User: The target is a gamma-glutamylcyclotransferase AIG2-like domain-containing protein from Sphingomonadaceae.

Target sequence: MRLFFYGTLRPDADTPMARWIAARSIRAEPGEVPGRLYAVPDTRGWYPALVPGSGQVRGVLCDLRLRPGDLARLDTYEGREYRRLALPVRTSAGRVTAQAYIWRKGLPDGPTIGPDFLEWLHGIRGVAYSPSRTSWRQGLRQAQPERI

Starting antibody Fv, numbered sequentially along each chain: VH: EVQLVESGGGLVQPGGSLRLSCAASGFTIGDYPMNWVRQAPGKGLEWVGEIESFFDDGTTHYAESVKGRFTISRDDSKNSLYLQMNSLKTEDTAVYYCARLPRGLSIKGSGLSLFDPWGQGTTVTVSS VL: DIVMTQTPLSLSVTPGQPASISCKSSQSLVLEGVRTFLNWVLQKPGQSPQRLIYEASNRVSGVPDRFSGSGSGTDFTLKISRVEAEDVGVYYCMQSLDLYTFGQGTKLEIK

Computed backbone of the complex, before any changes:
Amino acid sequence: MRLFFYGTLRPDADTPMARWIAARSIRAEPGEVPGRLYAVPDTRGWYPALVPGSGQVRGVLCDLRLRPGDLARLDTYEGREYRRLALPVRTSAGRVTAQAYIWRKGLPDGPTIGPDFLEWLHGIRGVAYSPSRTSWRQGLRQAQPERI
Amino acid sequence: EVQLVESGGGLVQPGGSLRLSCAASGFTIGDYPMNWVRQAPGKGLEWVGEIESFFDDGTTHYAESVKGRFTISRDDSKNSLYLQMNSLKTEDTAVYYCARLPRGLSIKGSGLSLFDPWGQGTTVTVSS
Amino acid sequence: DIVMTQTPLSLSVTPGQPASISCKSSQSLVLEGVRTFLNWVLQKPGQSPQRLIYEASNRVSGVPDRFSGSGSGTDFTLKISRVEAEDVGVYYCMQSLDLYTFGQGTKLEIK
Repeated sequence: MRLFFYGTLRPDADTPMARWIAARSIRAEPGEVPGRLYAVPDTRGWYPALVPGSGQVRGVLCDLRLRPGDLARLDTYEGREYRRLALPVRTSAGRVTAQAYIWRKGLPDGPTIGPDFLEWLHGIRGVAYSPSRTSWRQGLRQAQPERI
Repeated sequence: EVQLVESGGGLVQPGGSLRLSCAASGFTIGDYPMNWVRQAPGKGLEWVGEIESFFDDGTTHYAESVKGRFTISRDDSKNSLYLQMNSLKTEDTAVYYCARLPRGLSIKGSGLSLFDPWGQGTTVTVSS
Repeated sequence: DIVMTQTPLSLSVTPGQPASISCKSSQSLVLEGVRTFLNWVLQKPGQSPQRLIYEASNRVSGVPDRFSGSGSGTDFTLKISRVEAEDVGVYYCMQSLDLYTFGQGTKLEIK
């Protein structure tokens, strides 16, 4: 399965999720997709949101050998803020279609950033979002305002 | 600096039990697959077993030569790996190393399947 | 289980001369024609093992370019173009496709 990662799941990121992806990666190579990045703040660090549009977003194209249930775990982890969609990815070897997790609703709550989340994060000396065991199992962000 | 330090080796009789410890520093032990590798006197390296990261539910795997006798566990609060060795045999005499499967597939795939770091080892002698 | 067989088990080399070590696996270590799960490890006298080569042919950062790995499928080779005194030790191939298995080791000595 081909997935494009541009944030905390990039196999070259220093996060537990990046290592989880790297363990399943047969191939990983730099790539670019159309769109715009926002940074979303959280108490456990920053994570990016890819919004469709003009511009370029840098990331890593991964060919994954997933275990049974891994895709459902990824979809649960990305939560309700993201939708998994197919995008054209440009690489040095050509163009391929891969799936990516795209911001689902409205504008993200955070600043626009440049084309590379990890470069932006390094530039501000920020910390990448890293899940607790609960966040890993229940999703990146659980916005549940009860009847409010 | 990432480091691993083994302890708990010693002399034990055949049929006995021993628990080895491996203390990690400079990284969170539960974020990585952790391994035990042993080396009998004058012999080569032999893989003993692995515990996966807690993102893969801490699943354990063992070499056939130790399956059913050895148990790998991890204590996140102490950042430590353990090897419980039961029903010890003279063939289990070795230096025991703990080793990390390092983080990160680089974009070029470097280092994922090569252990780093290794500890200094702890000696287990099983003798009458 | 994947069996790893190294030859020779011992090698004595004059400084400046080349060395070659063969490693054979009981089954292919290539996954989907892309990844090769063959690694080389060096244990110097009195030291813990250290990384040399991953994915058959890629040197770990800091490993001298006189070390090279080659091969595919079931047959692999480690070459040292010019052996130096610090190269003494035991060289292991290791498969990492299905858990981990080491070869028997090749002891490299200087004449």

All structures and binding effects here are computed estimates that would need confirming by experiment.

What does the first step, heavy-chain I107D with light-chain L31V/V34I, do?

Reply: Heavy-chain I107, in CDR-H3, rests against target D12, E29, P30 and V60. In CDR-L1, light-chain L31 touches target R65, and light-chain V34 touches target I26 and R27. The combination is predicted to weaken binding greatly, so the starting design remains the reference. No reliable bound pose emerges. An aspartate beside two acidic target residues could be repelled, though the three mutations cannot be judged separately.

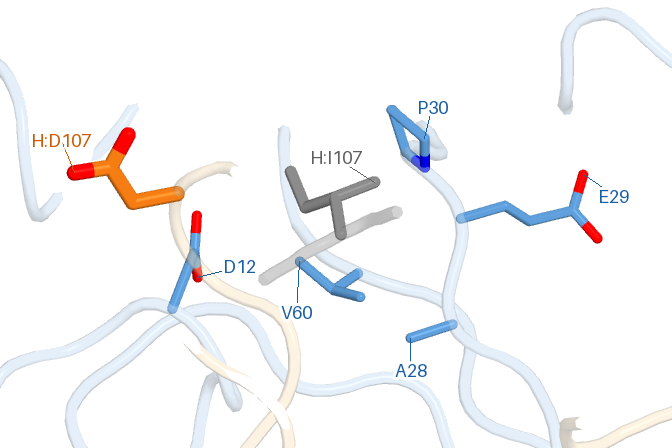
Overlay of heavy-chain I107D, with the old side chain gray, the new one orange and target D12, A28, E29, P30 and V60 blue. These views use one predicted model apiece and draw its polar contacts as dashes; the text goes by what most predictions agree on, which may be fewer bonds.

User: What about heavy-chain F55P?

Reply: Heavy-chain F55, in CDR-H2, nestles against target P16, P131 and W136, and its backbone hydrogen-bonds to that tryptophan. Proline is predicted to weaken binding sharply, leaving the antibody's placement uncertain. It probably cannot cover this nonpolar patch as an aromatic ring does, and it may also distort the loop's backbone.

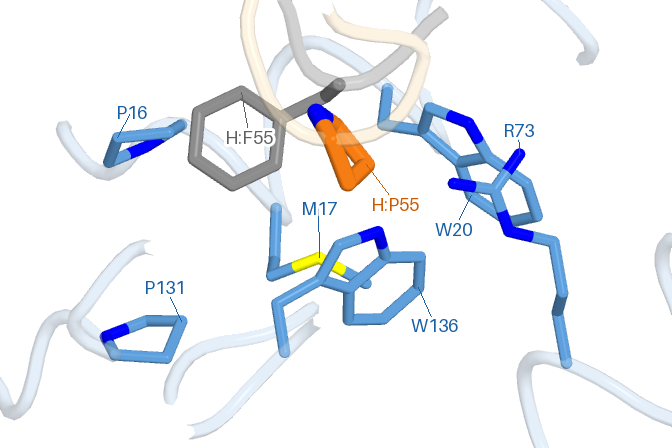
Heavy-chain F55P among target residues including P16, M17, P131 and W136.

User: And heavy-chain Y32Q/F55K with light-chain L31Q?

Reply: Heavy-chain Y32 lies against target R19, heavy-chain F55 covers the nonpolar patch, and light-chain L31 meets target R65. Much weaker binding is predicted, with no dependable pose. Lysine seems a poor match for a nonpolar patch bordered by arginines, but either glutamine could also contribute.

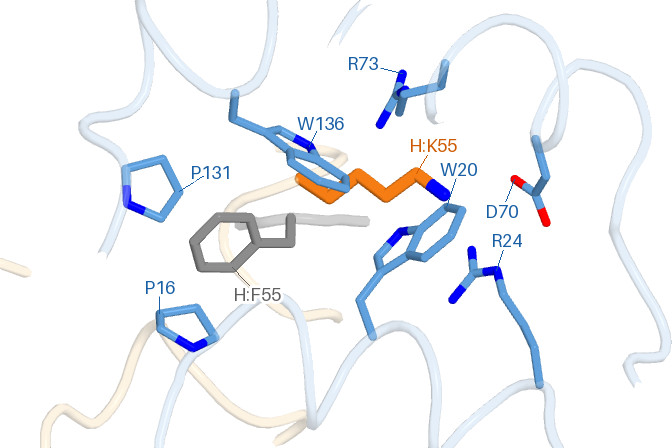
Overlay of heavy-chain F55K with target residues including P16, R24, R73 and W136.

User: How does heavy-chain F54Q fare?

Reply: The ring of heavy-chain F54 leans on target R133. Replacing it is predicted to weaken binding substantially, and the new contacts cannot be trusted. Aromatic rings can pair favorably with arginine's flat, charged end, an interaction glutamine probably fails to replace.

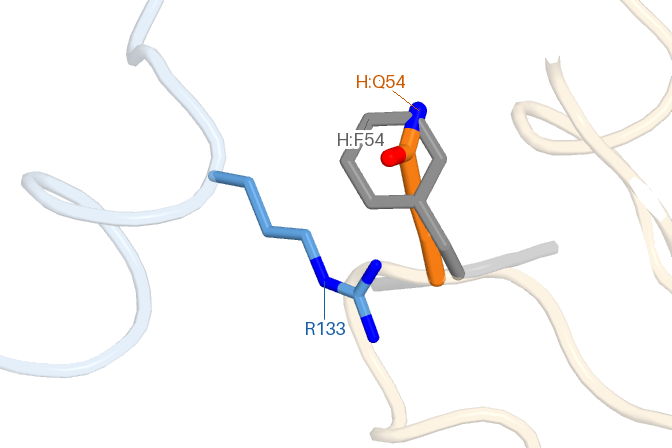
Heavy-chain F54Q beside target R133.

User: What happens with heavy-chain G30S/F55P plus light-chain S96G?

Reply: Heavy-chain G30 and light-chain S96 have no consistent target contacts, whereas heavy-chain F55 engages target P16, P131 and W136. This step is predicted to weaken binding greatly and yields no convincing complex. The proline alone does likewise, so it may be explanation enough, and the added mutations do not rescue it.

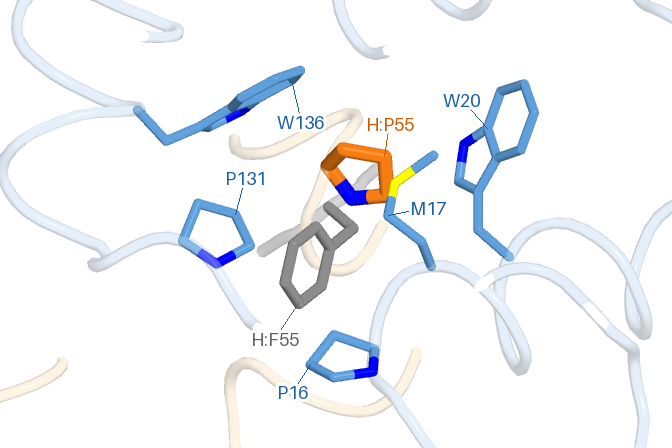
Heavy-chain F55P with target P16, M17, W20, P131 and W136.

User: What does light-chain E32L do?

Reply: Light-chain E32 sits against target I26. The prediction is a large weakening of binding, without a settled pose. Leucine might seem a natural partner for isoleucine, so that contact does not explain the result. Glutamate's charge may matter because target R65 is nearby.

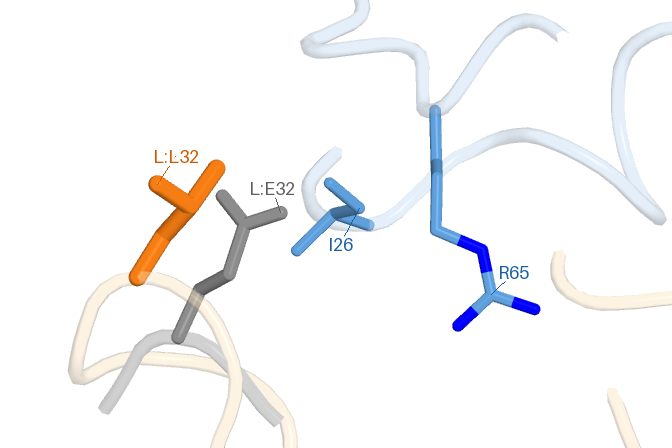
Light-chain E32L near target I26 and R65.

User: How about heavy-chain G58F with light-chain V60A/L97R?

Reply: These positions lie in CDR-H2, CDR-L2 and CDR-L3, respectively, and none steadily touches the target. Together, the mutations are predicted to weaken binding severely. The pose becomes unreliable, and the original contacts offer no explanation. Altered loop shapes or added positive charge near target R65 are possibilities.

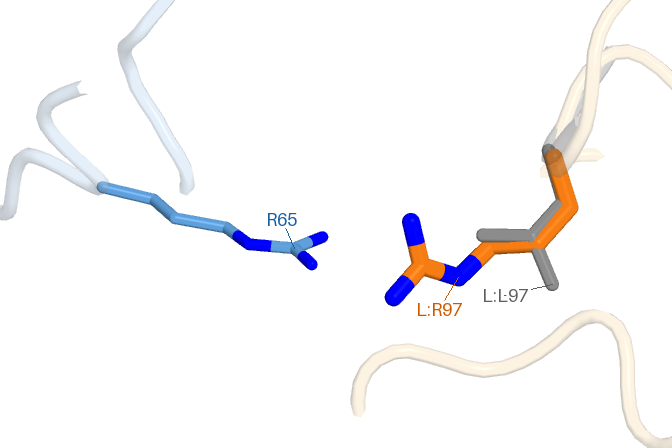
Overlay of light-chain L97R with target R65.

User: And light-chain E32W?

Reply: This replaces the same glutamate next to target I26. Tryptophan is predicted to weaken binding greatly, with no clear bound arrangement. Two hydrophobic residues of different sizes now fare poorly here, suggesting that the negative charge or polarity is what matters.

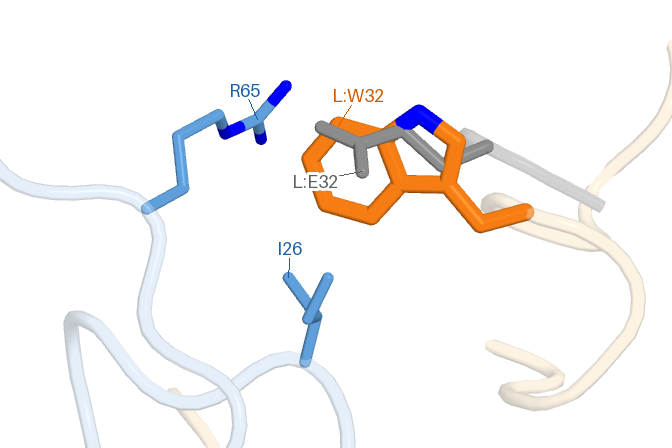
Light-chain E32W alongside target I26 and R65.

User: What follows from heavy-chain D56W?

Reply: Heavy-chain D56, in CDR-H2, hydrogen-bonds to target W20 and forms salt bridges with target R24 and R67. Predicted binding weakens sharply, and the antibody cannot be placed reliably. A bulky neutral ring cannot make those salt bridges and may also crowd the site.

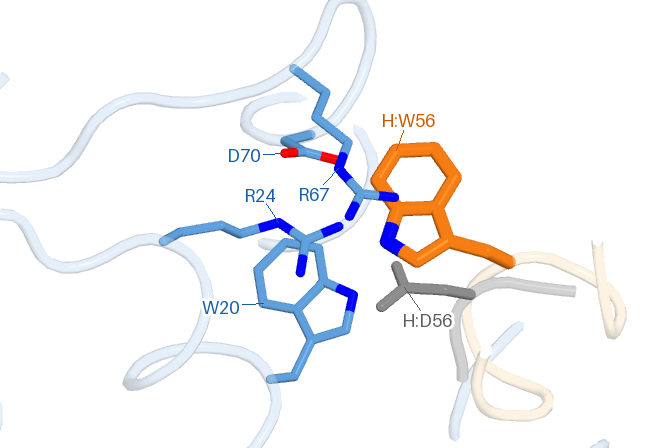
Overlay of heavy-chain D56W with target W20, R24, R67 and D70.

User: What about heavy-chain G30S/F55P/L114G?

Reply: Of these heavy-chain residues, only F55 consistently touches the target, at the patch around target W136. The trio is predicted to weaken binding greatly and gives no trustworthy pose. Losing the ring to proline is again a plausible cause, which leaves the effect of heavy-chain L114G unknown.

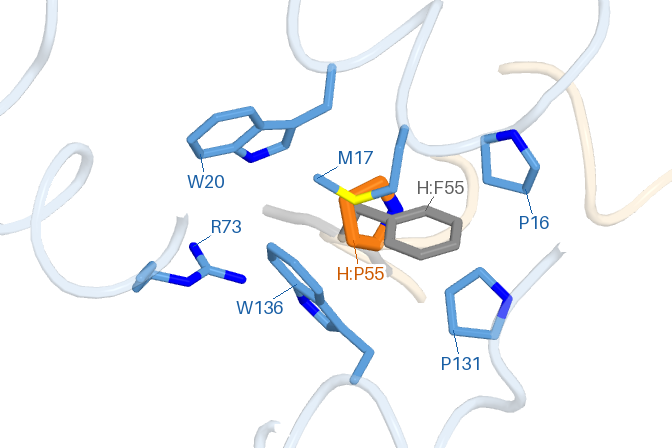
Heavy-chain F55P amid target residues including P16, W20, R73 and W136.

User: How does heavy-chain R103S compare with the reference?

Reply: Heavy-chain R103, in CDR-H3, forms a salt bridge with target D14 and presses against target R19. Serine is predicted to strengthen binding greatly, and this variant becomes the reference.

The serine only grazes target A23, but new contacts appear along the loop: heavy-chain L105 with target A28, heavy-chain I107 with target P11, and heavy-chain L112 with target D12. Removing a long, positive side chain from beside target R19 may relieve repulsion or crowding and let the loop settle, outweighing the lost salt bridge.

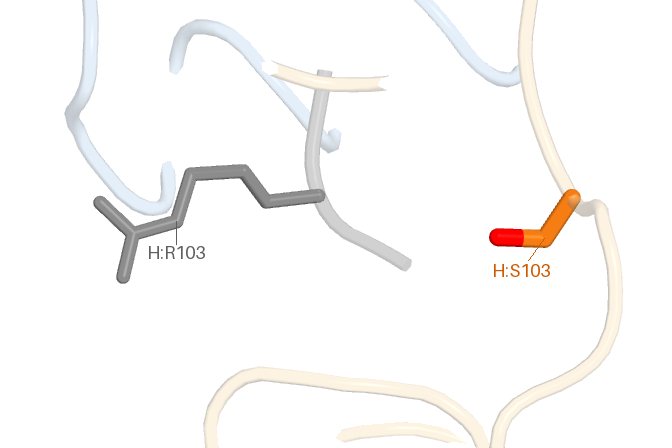
Overlay of the old and new side chains at heavy-chain R103S.

User: With that serine carried forward, what does heavy-chain L114F do?

Reply: Heavy-chain L114, near the end of CDR-H3, makes no lasting target contact. The mutation is predicted to weaken binding substantially, so leucine stays. No reliable pose remains, and direct contacts do not account for this. The larger ring might disturb the packing that supports the loop.

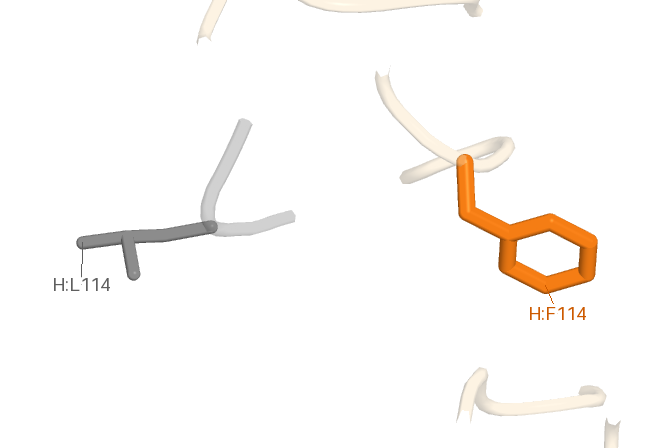
Overlay of the two side chains at heavy-chain L114F.

User: And light-chain V60A by itself?

Reply: Light-chain V60, in CDR-L2, has no regular partner on the target. Alanine is predicted to weaken binding greatly, leaving the reference unchanged. It has no regular partner either, but the backbone of heavy-chain F55 loses a hydrogen bond to target R73, and heavy-chain L112 loses contact with target D12. The effect appears indirect, and its route is unclear.

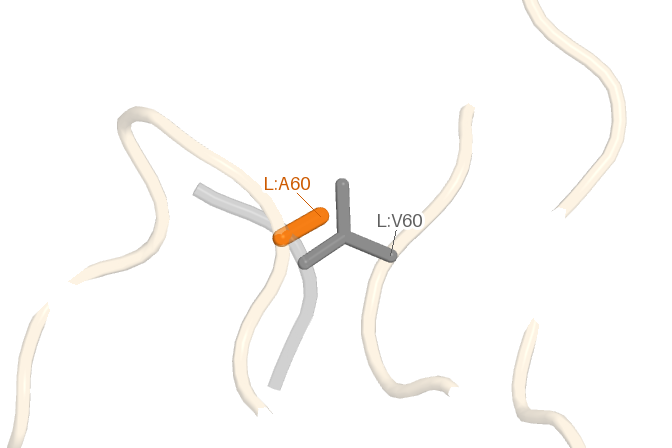
Close-up of the light-chain V60A site.

User: What happens with heavy-chain P102L/G111L and light-chain V30T?

Reply: The two heavy-chain positions are in CDR-H3 and the light-chain one is in CDR-L1, all without steady target contacts. This step is predicted to strengthen binding, and all three mutations join the reference.

Heavy-chain L111 now lies against target A22, S25, I26, R27 and A28. Heavy-chain L102 just brushes target R19, while light-chain T30 makes no consistent contact. Heavy-chain L105 gains a backbone-to-backbone hydrogen bond with target P11 and trades contact with target S25 for D12, while heavy-chain I107 leaves target P11 and D12. Leucine filling space that glycine leaves empty is a plausible reason for the gain, but no variant isolates it, and removing the proline could also reshape the loop.

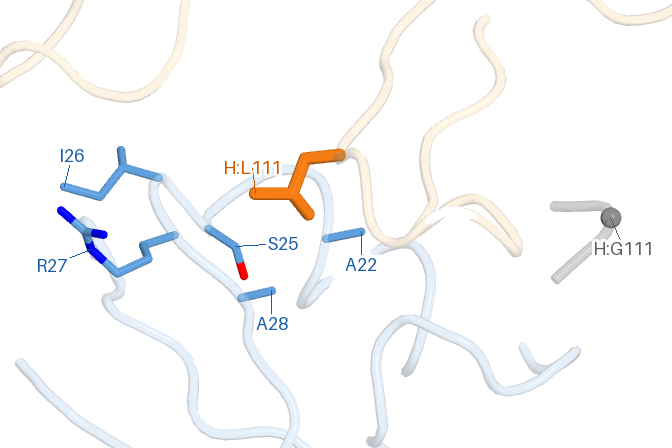
Overlay of heavy-chain G111L with target A22, S25, I26, R27 and A28.

User: Which design is best overall, and what does this target want from a binder?

Reply: The best design carries heavy-chain P102L/R103S/G111L and light-chain V30T. It is predicted to bind far more strongly than the starting antibody, with a confidently modelled interface.

Its sequence is: VH: EVQLVESGGGLVQPGGSLRLSCAASGFTIGDYPMNWVRQAPGKGLEWVGEIESFFDDGTTHYAESVKGRFTISRDDSKNSLYLQMNSLKTEDTAVYYCARLLSGLSIKGSLLSLFDPWGQGTTVTVSS VL: DIVMTQTPLSLSVTPGQPASISCKSSQSLTLEGVRTFLNWVLQKPGQSPQRLIYEASNRVSGVPDRFSGSGSGTDFTLKISRVEAEDVGVYYCMQSLDLYTFGQGTKLEIK

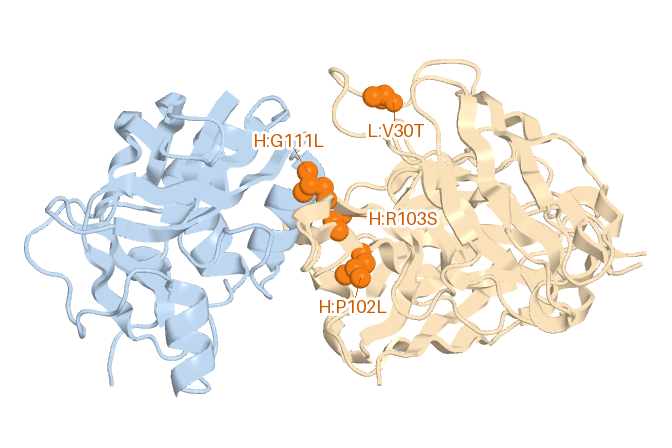
The whole final complex, with the target pale blue, the binder pale orange and the side chains that differ from the start as orange spheres.

The predictions favor an aromatic and acidic CDR-H2. Heavy-chain F54 meets target R133, and heavy-chain F55 covers target P16, M17, P131 and W136. Salt bridges join heavy-chain E52 to target R67, heavy-chain D56 to target R24, and heavy-chain D57 to target R73 and R137. Of these acids, only heavy-chain D56 is probed by mutation. It keeps its hydrogen bond to target W20, although it sits near the like-charged target D70.

In CDR-H3, they favor a small, neutral serine over arginine at heavy-chain 103. Leucines at heavy-chain 105 and 111 supply the packing, the first around target P11, D12, A28 and V60, the second along target A22 and S25 to A28. Support for the second comes only from a combined step. From CDR-H1, heavy-chain Y32 adds a hydrogen bond to target R19.

In CDR-L1, they favor glutamate at light-chain 32, which forms a salt bridge with target R65 in the final model. Light-chain L31, V34 and R35 cover target I26 and R27, with the binder's arginine also hydrogen-bonding to the backbone of target A22 and S25.

The predictions argue against giving up either CDR-H2 phenylalanine or putting bulky hydrophobic residues at heavy-chain 56 or light-chain 32. They also favor keeping heavy-chain L114 and light-chain V60, where even modest substitutions carry a large predicted cost despite the lack of steady target contact.